# Design review of a nanobody against an HNH nuclease domain-containing protein

Target, an HNH nuclease domain-containing protein: MIGGPNEMNKRKRRDDALYRKNRLPAYERAGGLCENCGAPAAEIHHIVFRSHCGTSDLDNLIVLCRDCHERAHGPDAKSMRERFKQIRREDSYV

Starting nanobody, numbered sequentially along the chain: EVQLLESGGGEVQPGGSLRLSCAASGFSLSDYLMSWYRQAPGKQREWVSTIIADGSTDYAESVKGRFTISRDNAKNTLYLQMSSLRAEDTAVYYCAKLDKIRVRGRLRYTLYWGQGTLVTVKP

Predicted structure:
């Protein structure tokens, strides 16, 4: 019983696989650009953090430059999250 | 149709200043992410600066403190104020709009480019 898998481990393994599947599609969608500012892409960011039950679905991923990624983890995180959610909503109208 | 028309390029001495303009038509530039890029002879096009819809700006490290991006929404015009110019700033400068397009049903972000304006900083 101790050391057996649990539901959190299964969810983590499932999301890790989803992330691996979606890394390239996320970069291809972004065209090598930071989706927040248009500078060269540097990192994939989870809009809702994984620590807050965010998943690696394409609608929860955004590609950012280094500066925007740092800001997304800083004091502006909440306002930037709302902006990123709006970016994903706007994609559905294209 | 979307059009971007850059102007304001020319020759300048080192340490000099120029202001580039980009007249936009076919869309309201204040609704979009707008950028300046440049391409020196024999080199890849490189990002210079961006202004986003909410007015926030960002700059490449090589131009921070010397270049300022701005816009005039009433004139639908984007600007790049360049100062303390150096020989390595010699390039064709392009105005760019972030576009969202579908390629075979897949969303892709890309940049729509103007024709460019040449800036030459004399050695």

All structures and binding changes described here are computed predictions, not measurements.

## Round 1: R102->D

Binder R102, in CDR3, hydrogen-bonds to the backbone of target D91 and V94 and rests against V94. Replacing it with aspartate is expected to reduce affinity sharply. The variant cannot be placed reliably, but an acid would probably be repelled by target D91 and cannot donate those hydrogen bonds. The starting design remains the current lead.

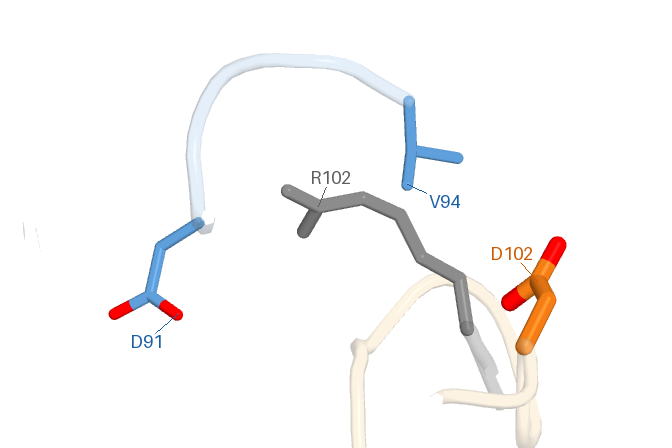
R102->D beside target D91 and V94, with the old side chain in gray, the new one in orange and target residues in blue. Only one of the repeated predictions is pictured each time, with dashes for its possible hydrogen bonds; the text follows the consensus of the predictions, so the two can differ.

## Round 2: L33->Y

Binder L33, in CDR1, lies against target C37. Tyrosine here leaves predicted affinity about the same. It contacts target N36 and R83 and hydrogen-bonds to R83 and the E35 backbone. Losses elsewhere may offset these gains, since binder Y109 gives up its packing against target R29 and its hydrogen bond to R88. Leucine stays.

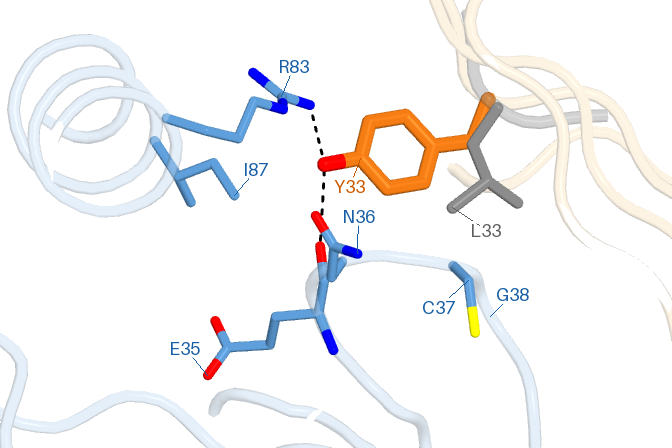
L33->Y among target E35, N36, C37 and R83.

## Round 3: I52->Y and D54->Y

In the binder's CDR2, I52 only grazes target N36 and R83, and D54 has no stable contact. The calculation disfavors the pair of tyrosines and finds no dependable binding geometry. Two large rings may crowd this loop, though neither can be blamed individually. Both mutations are dropped.

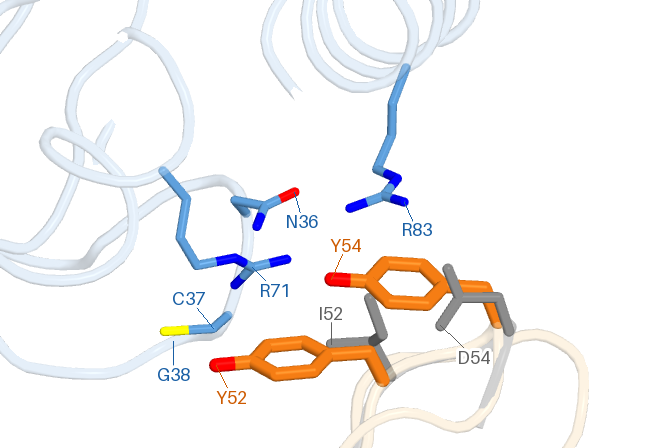
I52->Y and D54->Y, superimposed on the earlier design's pose, near target N36, C37, R71 and R83.

## Round 4: R102->F

Phenylalanine replaces the binder arginine that bonds to the backbone of target D91 and V94. The mutation is expected to reduce affinity and is set aside. Its pose is uncertain, but with both an acid and an aromatic ring disfavored, the position seems to want a positive charge or a long hydrogen-bond donor.

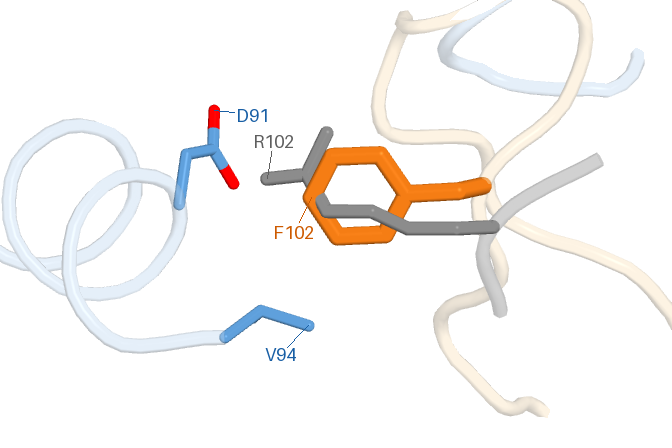
R102->F next to target D91 and V94.

## Round 5: I52->T

Binder I52, in glancing contact with target N36 and R83, becomes the smaller, polar threonine. This is expected to enhance affinity greatly, and the variant becomes the current lead. T52 touches the same residues just as lightly, while binder Y109 loses its packing against target R29 and its hydrogen bond to R88. These contacts do not explain the gain.

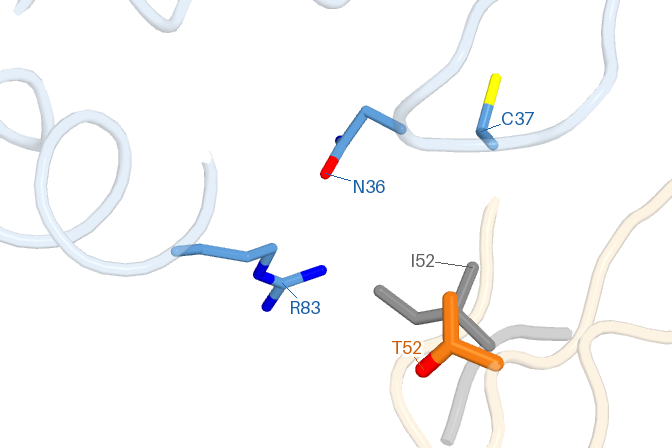
I52->T with target N36, C37 and R83.

## Round 6: D54->S

In the current lead, binder D54 forms a salt bridge with target R83. Serine in its place is disfavored by the calculation. It makes no lasting contact with the target, so the missing charge pair is the likely cost. D54 is retained.

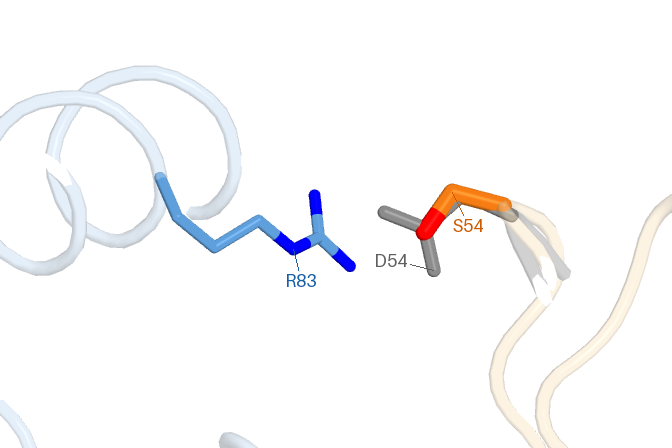
D54->S near target R83.

## Round 7: D54->F

The same binder aspartate, paired with target R83, is changed to phenylalanine. Affinity is expected to fall, so the current lead stands. The ring only brushes target E90, and a new salt bridge between binder R106 and target E28 apparently does not make up for the one removed.

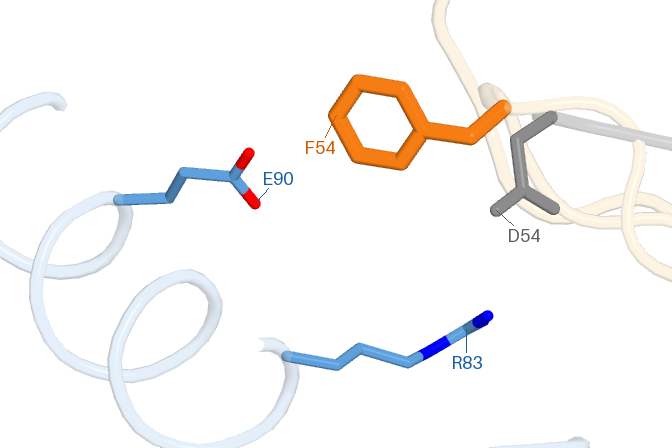
D54->F with target R83 and E90.

## Round 8: Y109->H

Binder Y109, in CDR3, sits against target A30 and E35 and shares a main-chain hydrogen bond with target R29. The calculation strongly disfavors histidine, which is not kept. All of those contacts survive, so they offer no explanation. One possibility is that the shorter, mostly neutral ring serves the area around target D91 less well.

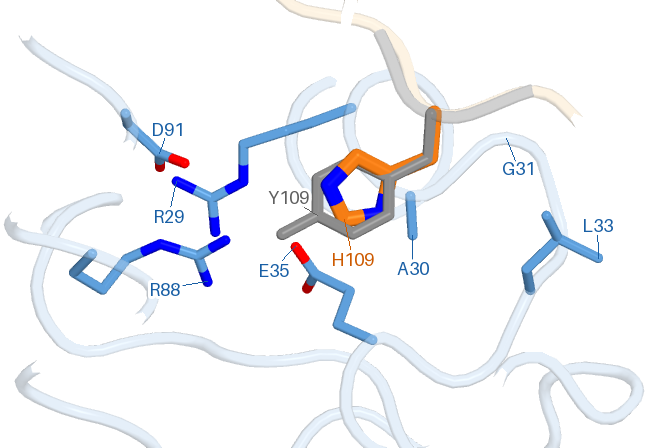
Y109->H among target R29, A30, E35, R88 and D91.

## Round 9: S35->G

Binder S35, in CDR1, makes only faint contact with target C37. Glycine is expected to reduce affinity, and serine stays. G35 has no stable target contact, but so small a loss may matter less than the added flexibility of glycine in the nanobody's strand.

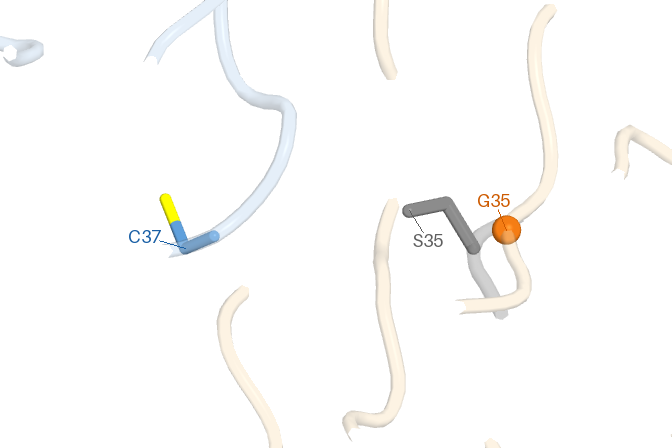
S35->G near target C37.

## Round 10: K100->N

In the current lead's CDR3, K100 forms a salt bridge with target E90 and leans on target V94. Asparagine is heavily disfavored by the calculation and is discarded. No trustworthy pose emerges, but a short, neutral side chain probably lacks both the reach and the charge for this acidic stretch.

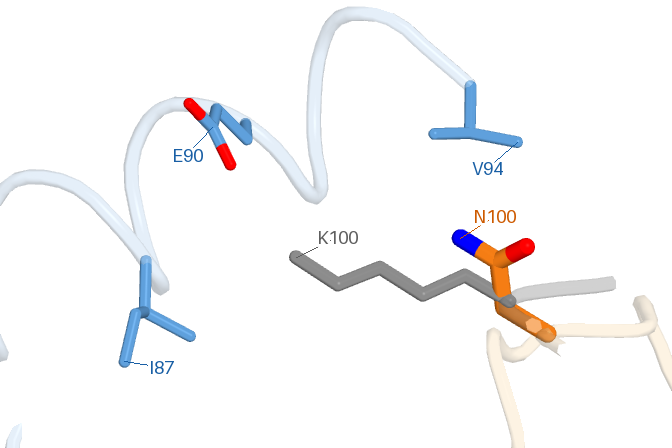
K100->N with target I87, E90 and V94.

## Round 11: Y109->R

Arginine replaces the binder tyrosine that lies on target A30 and E35 and bonds through its backbone to target R29. The mutation is expected to enhance affinity substantially and joins T52 in the current lead.

R109 preserves those contacts and adds salt bridges to target E35 and D91. Pairing with both acids probably outweighs the nearby positive charge of target R88. It also seems to cover some loosening in CDR3, where binder R102 loses its bond to target D91 and its packing on V94, and binder L107 leaves target R29.

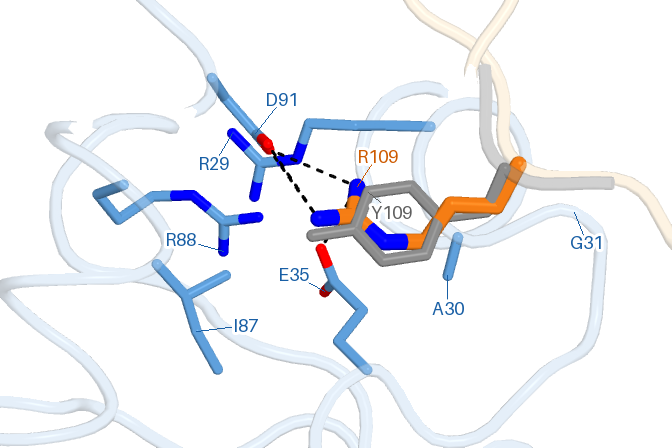
Y109->R among target R29, A30, E35, R88 and D91.

## Round 12: L33->N

Binder L33 now covers target C37 and G38. A large reduction in affinity is expected with asparagine, so leucine is kept. N33 hydrogen-bonds to the backbone of target N36 but gives up the packing. Since tyrosine is tolerated here, the position probably needs a sizeable nonpolar surface against this target loop.

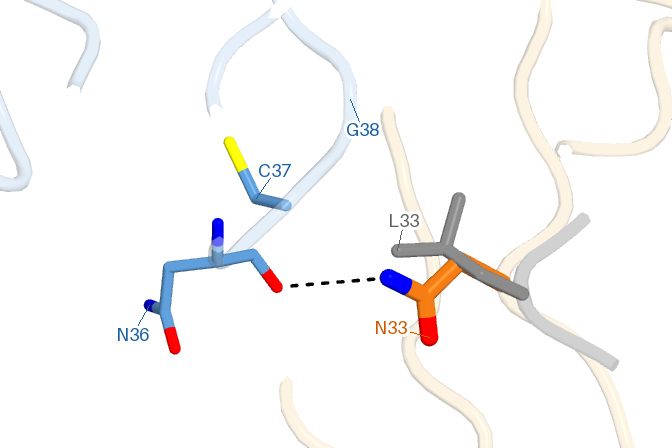
L33->N beside target N36, C37 and G38.

## Round 13: L107->H

Binder L107, in CDR3, nestles against target D91 and V94. Histidine is strongly disfavored by the calculation and goes no further. It trades that packing for a hydrogen bond to the target D91 backbone, and binder R102 loses its bond to target V94. A polar contact appears to be a poor substitute for leucine's fit.

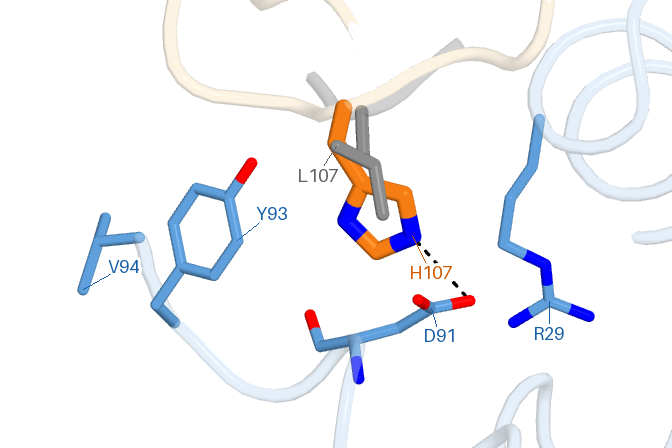
L107->H with target R29, D91, Y93 and V94.

## Round 14: S35->G and D58->S

Binder S35 skims target C37, while binder D58, in CDR2, forms a salt bridge with target R71. Together the mutations are expected to reduce affinity markedly, and neither is adopted. G35 has no steady partner, S58 rests on target C37 with the salt bridge gone, and binder Y37 loses its hydrogen bond to target G38. The lost charge pair may contribute, but S35->G is already disfavored alone in an earlier lead, so the cost cannot be assigned to D58->S.

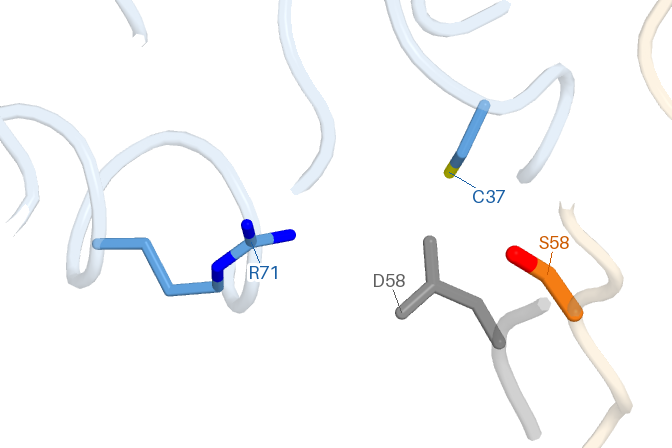
D58->S near target C37 and R71.

## Round 15: L107->P and L111->W

Both binder leucines belong to CDR3, with L107 against target D91 and V94, and L111 against target L33. The calculation disfavors this combination by a wide margin, leaving the current lead in place. The variant has no reliable pose. Proline may distort the loop or tryptophan may be too large, and the two effects cannot be separated.

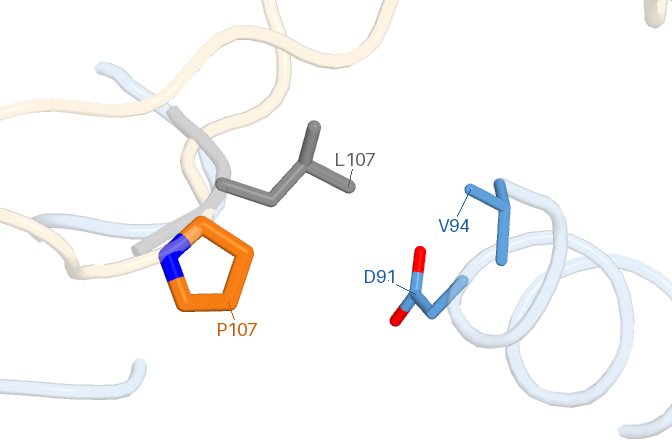
L107->P beside target D91 and V94.

## Round 16: L98->I

Binder L98, in CDR3, only just reaches target L33. Its isomer isoleucine is expected to reduce affinity greatly and is rejected. I98 packs more fully against target L33, while binder D54 loses its salt bridge to target R83. The local contacts do not account for the penalty, though branching closer to the backbone might disturb the base of CDR3.

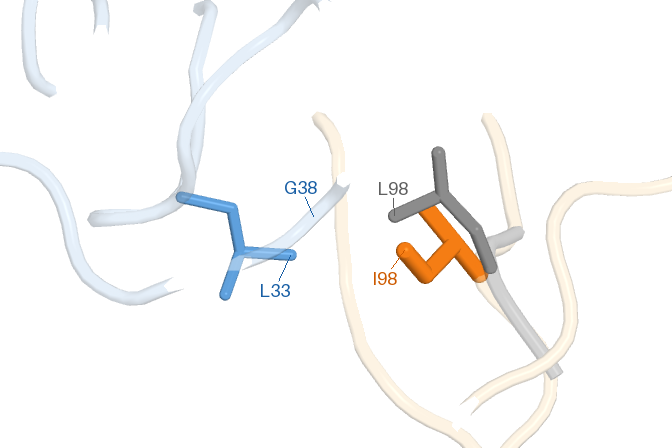
L98->I with target L33 and G38.

## Round 17: R108->I

In the current lead, CDR3 residue R108 lies alongside target E28. Predicted affinity is essentially unchanged with isoleucine, and the mutation is not carried forward. I108 makes the same contact, suggesting that charge matters little here. The salt bridge from binder D54 to target R83 also disappears, with no evident net cost.

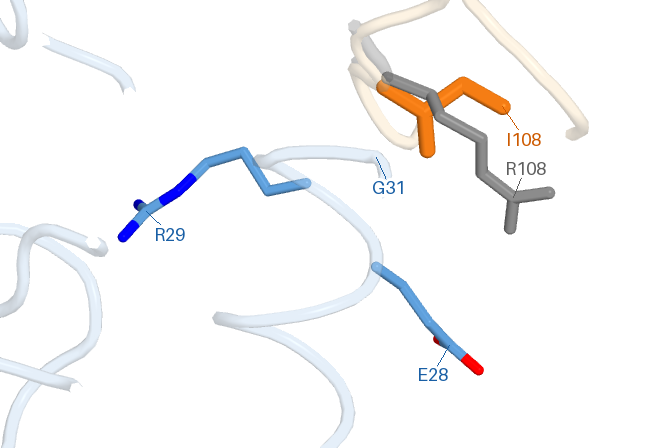
R108->I near target E28, R29 and G31.

## Round 18: T52->S and R109->I

Binder T52 lightly touches target N36 and R83, and binder R109 pairs with target E35 and D91. The double mutation is strongly disfavored by the calculation, so the current lead holds. S52 gains a hydrogen bond to target R83. I109 keeps the backbone bond to target R29 and the packing on A30 and E35, but forms neither salt bridge. Their loss is the likeliest cause, although this round does not isolate it.

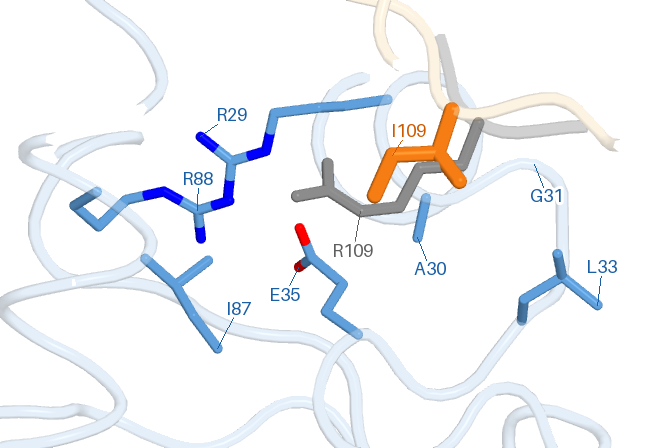
R109->I among target R29, A30, E35 and R88.

## Round 19: S28->T and T52->R

Binder S28, in CDR1, has no stable target contact, and binder T52 sits at the edge of target N36 and R83. The pair is expected to enhance affinity, and both mutations enter the current lead.

T28 still makes no steady contact, whereas R52 lies along target N36 and R83 and hydrogen-bonds to the N36 backbone. In the framework, binder Y37 gains contact with target P40, and binder W47 exchanges P40 for target C37. These gains plausibly outweigh placing R52 near the like charge of target R83 and losing the salt bridge from binder D54. The contacts point to R52, but neither mutation is tested alone.

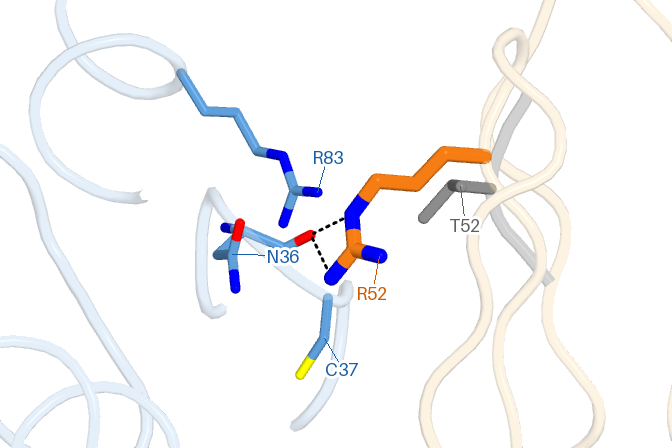
T52->R with target N36, C37 and R83.

## The resulting design

The best design overall comes from round 19 and differs from the start by S28->T, I52->R and Y109->R. Its interface is modelled with confidence, and the mutations together are expected to enhance affinity greatly.

Final sequence: EVQLLESGGGEVQPGGSLRLSCAASGFTLSDYLMSWYRQAPGKQREWVSTIRADGSTDYAESVKGRFTISRDNAKNTLYLQMSSLRAEDTAVYYCAKLDKIRVRGRLRRTLYWGQGTLVTVKP

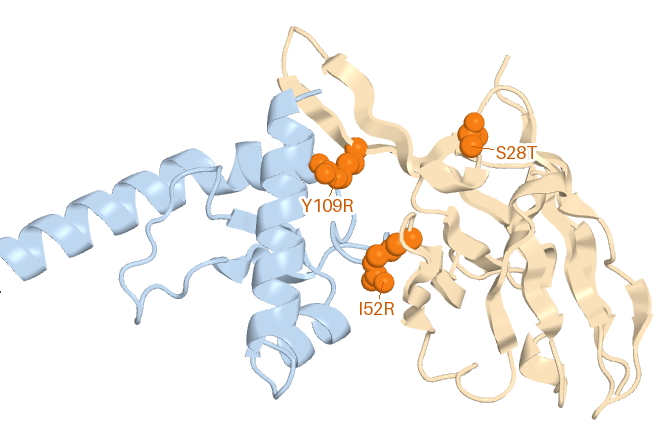
The whole final complex, with the target in pale blue, the binder in pale orange and the side chains that differ from the start as orange spheres.

## What this target wants from a binder

The predictions favor long, positive side chains in CDR3. Binder R109 bridges target E35 and D91, binder K100 pairs with target D91 or E90, and binder R102 bonds to the target backbone at V94. Beside them, the leucines at binder 107 and 111 supply packing against target V94 and L33, respectively. Binder position 108 accepts either arginine or isoleucine.

Along the target loop from N36 to P40, the favored design combines close packing with hydrogen bonds to the backbone, through binder L33, Y37, W47, T50 and R52. Leucine or tyrosine suits binder 33. At binder 52, threonine is preferred to isoleucine, and arginine does better still when accompanied by T28. Binder D58, opposite target R71, is worth preserving, though it is only tested in a double mutation. Aspartate is also preferred to serine or phenylalanine at binder 54, even though its bridge to target R83 is absent from the final model.

On the binder, the predictions argue against removing the positive charge at 100, 102 or 109, exchanging packing for a polar contact at 33 or 107, and introducing glycine at 35 or isoleucine at 98. Light contact does not make a position free to vary, since mutations at 35, 52 and 98 all shift predicted affinity.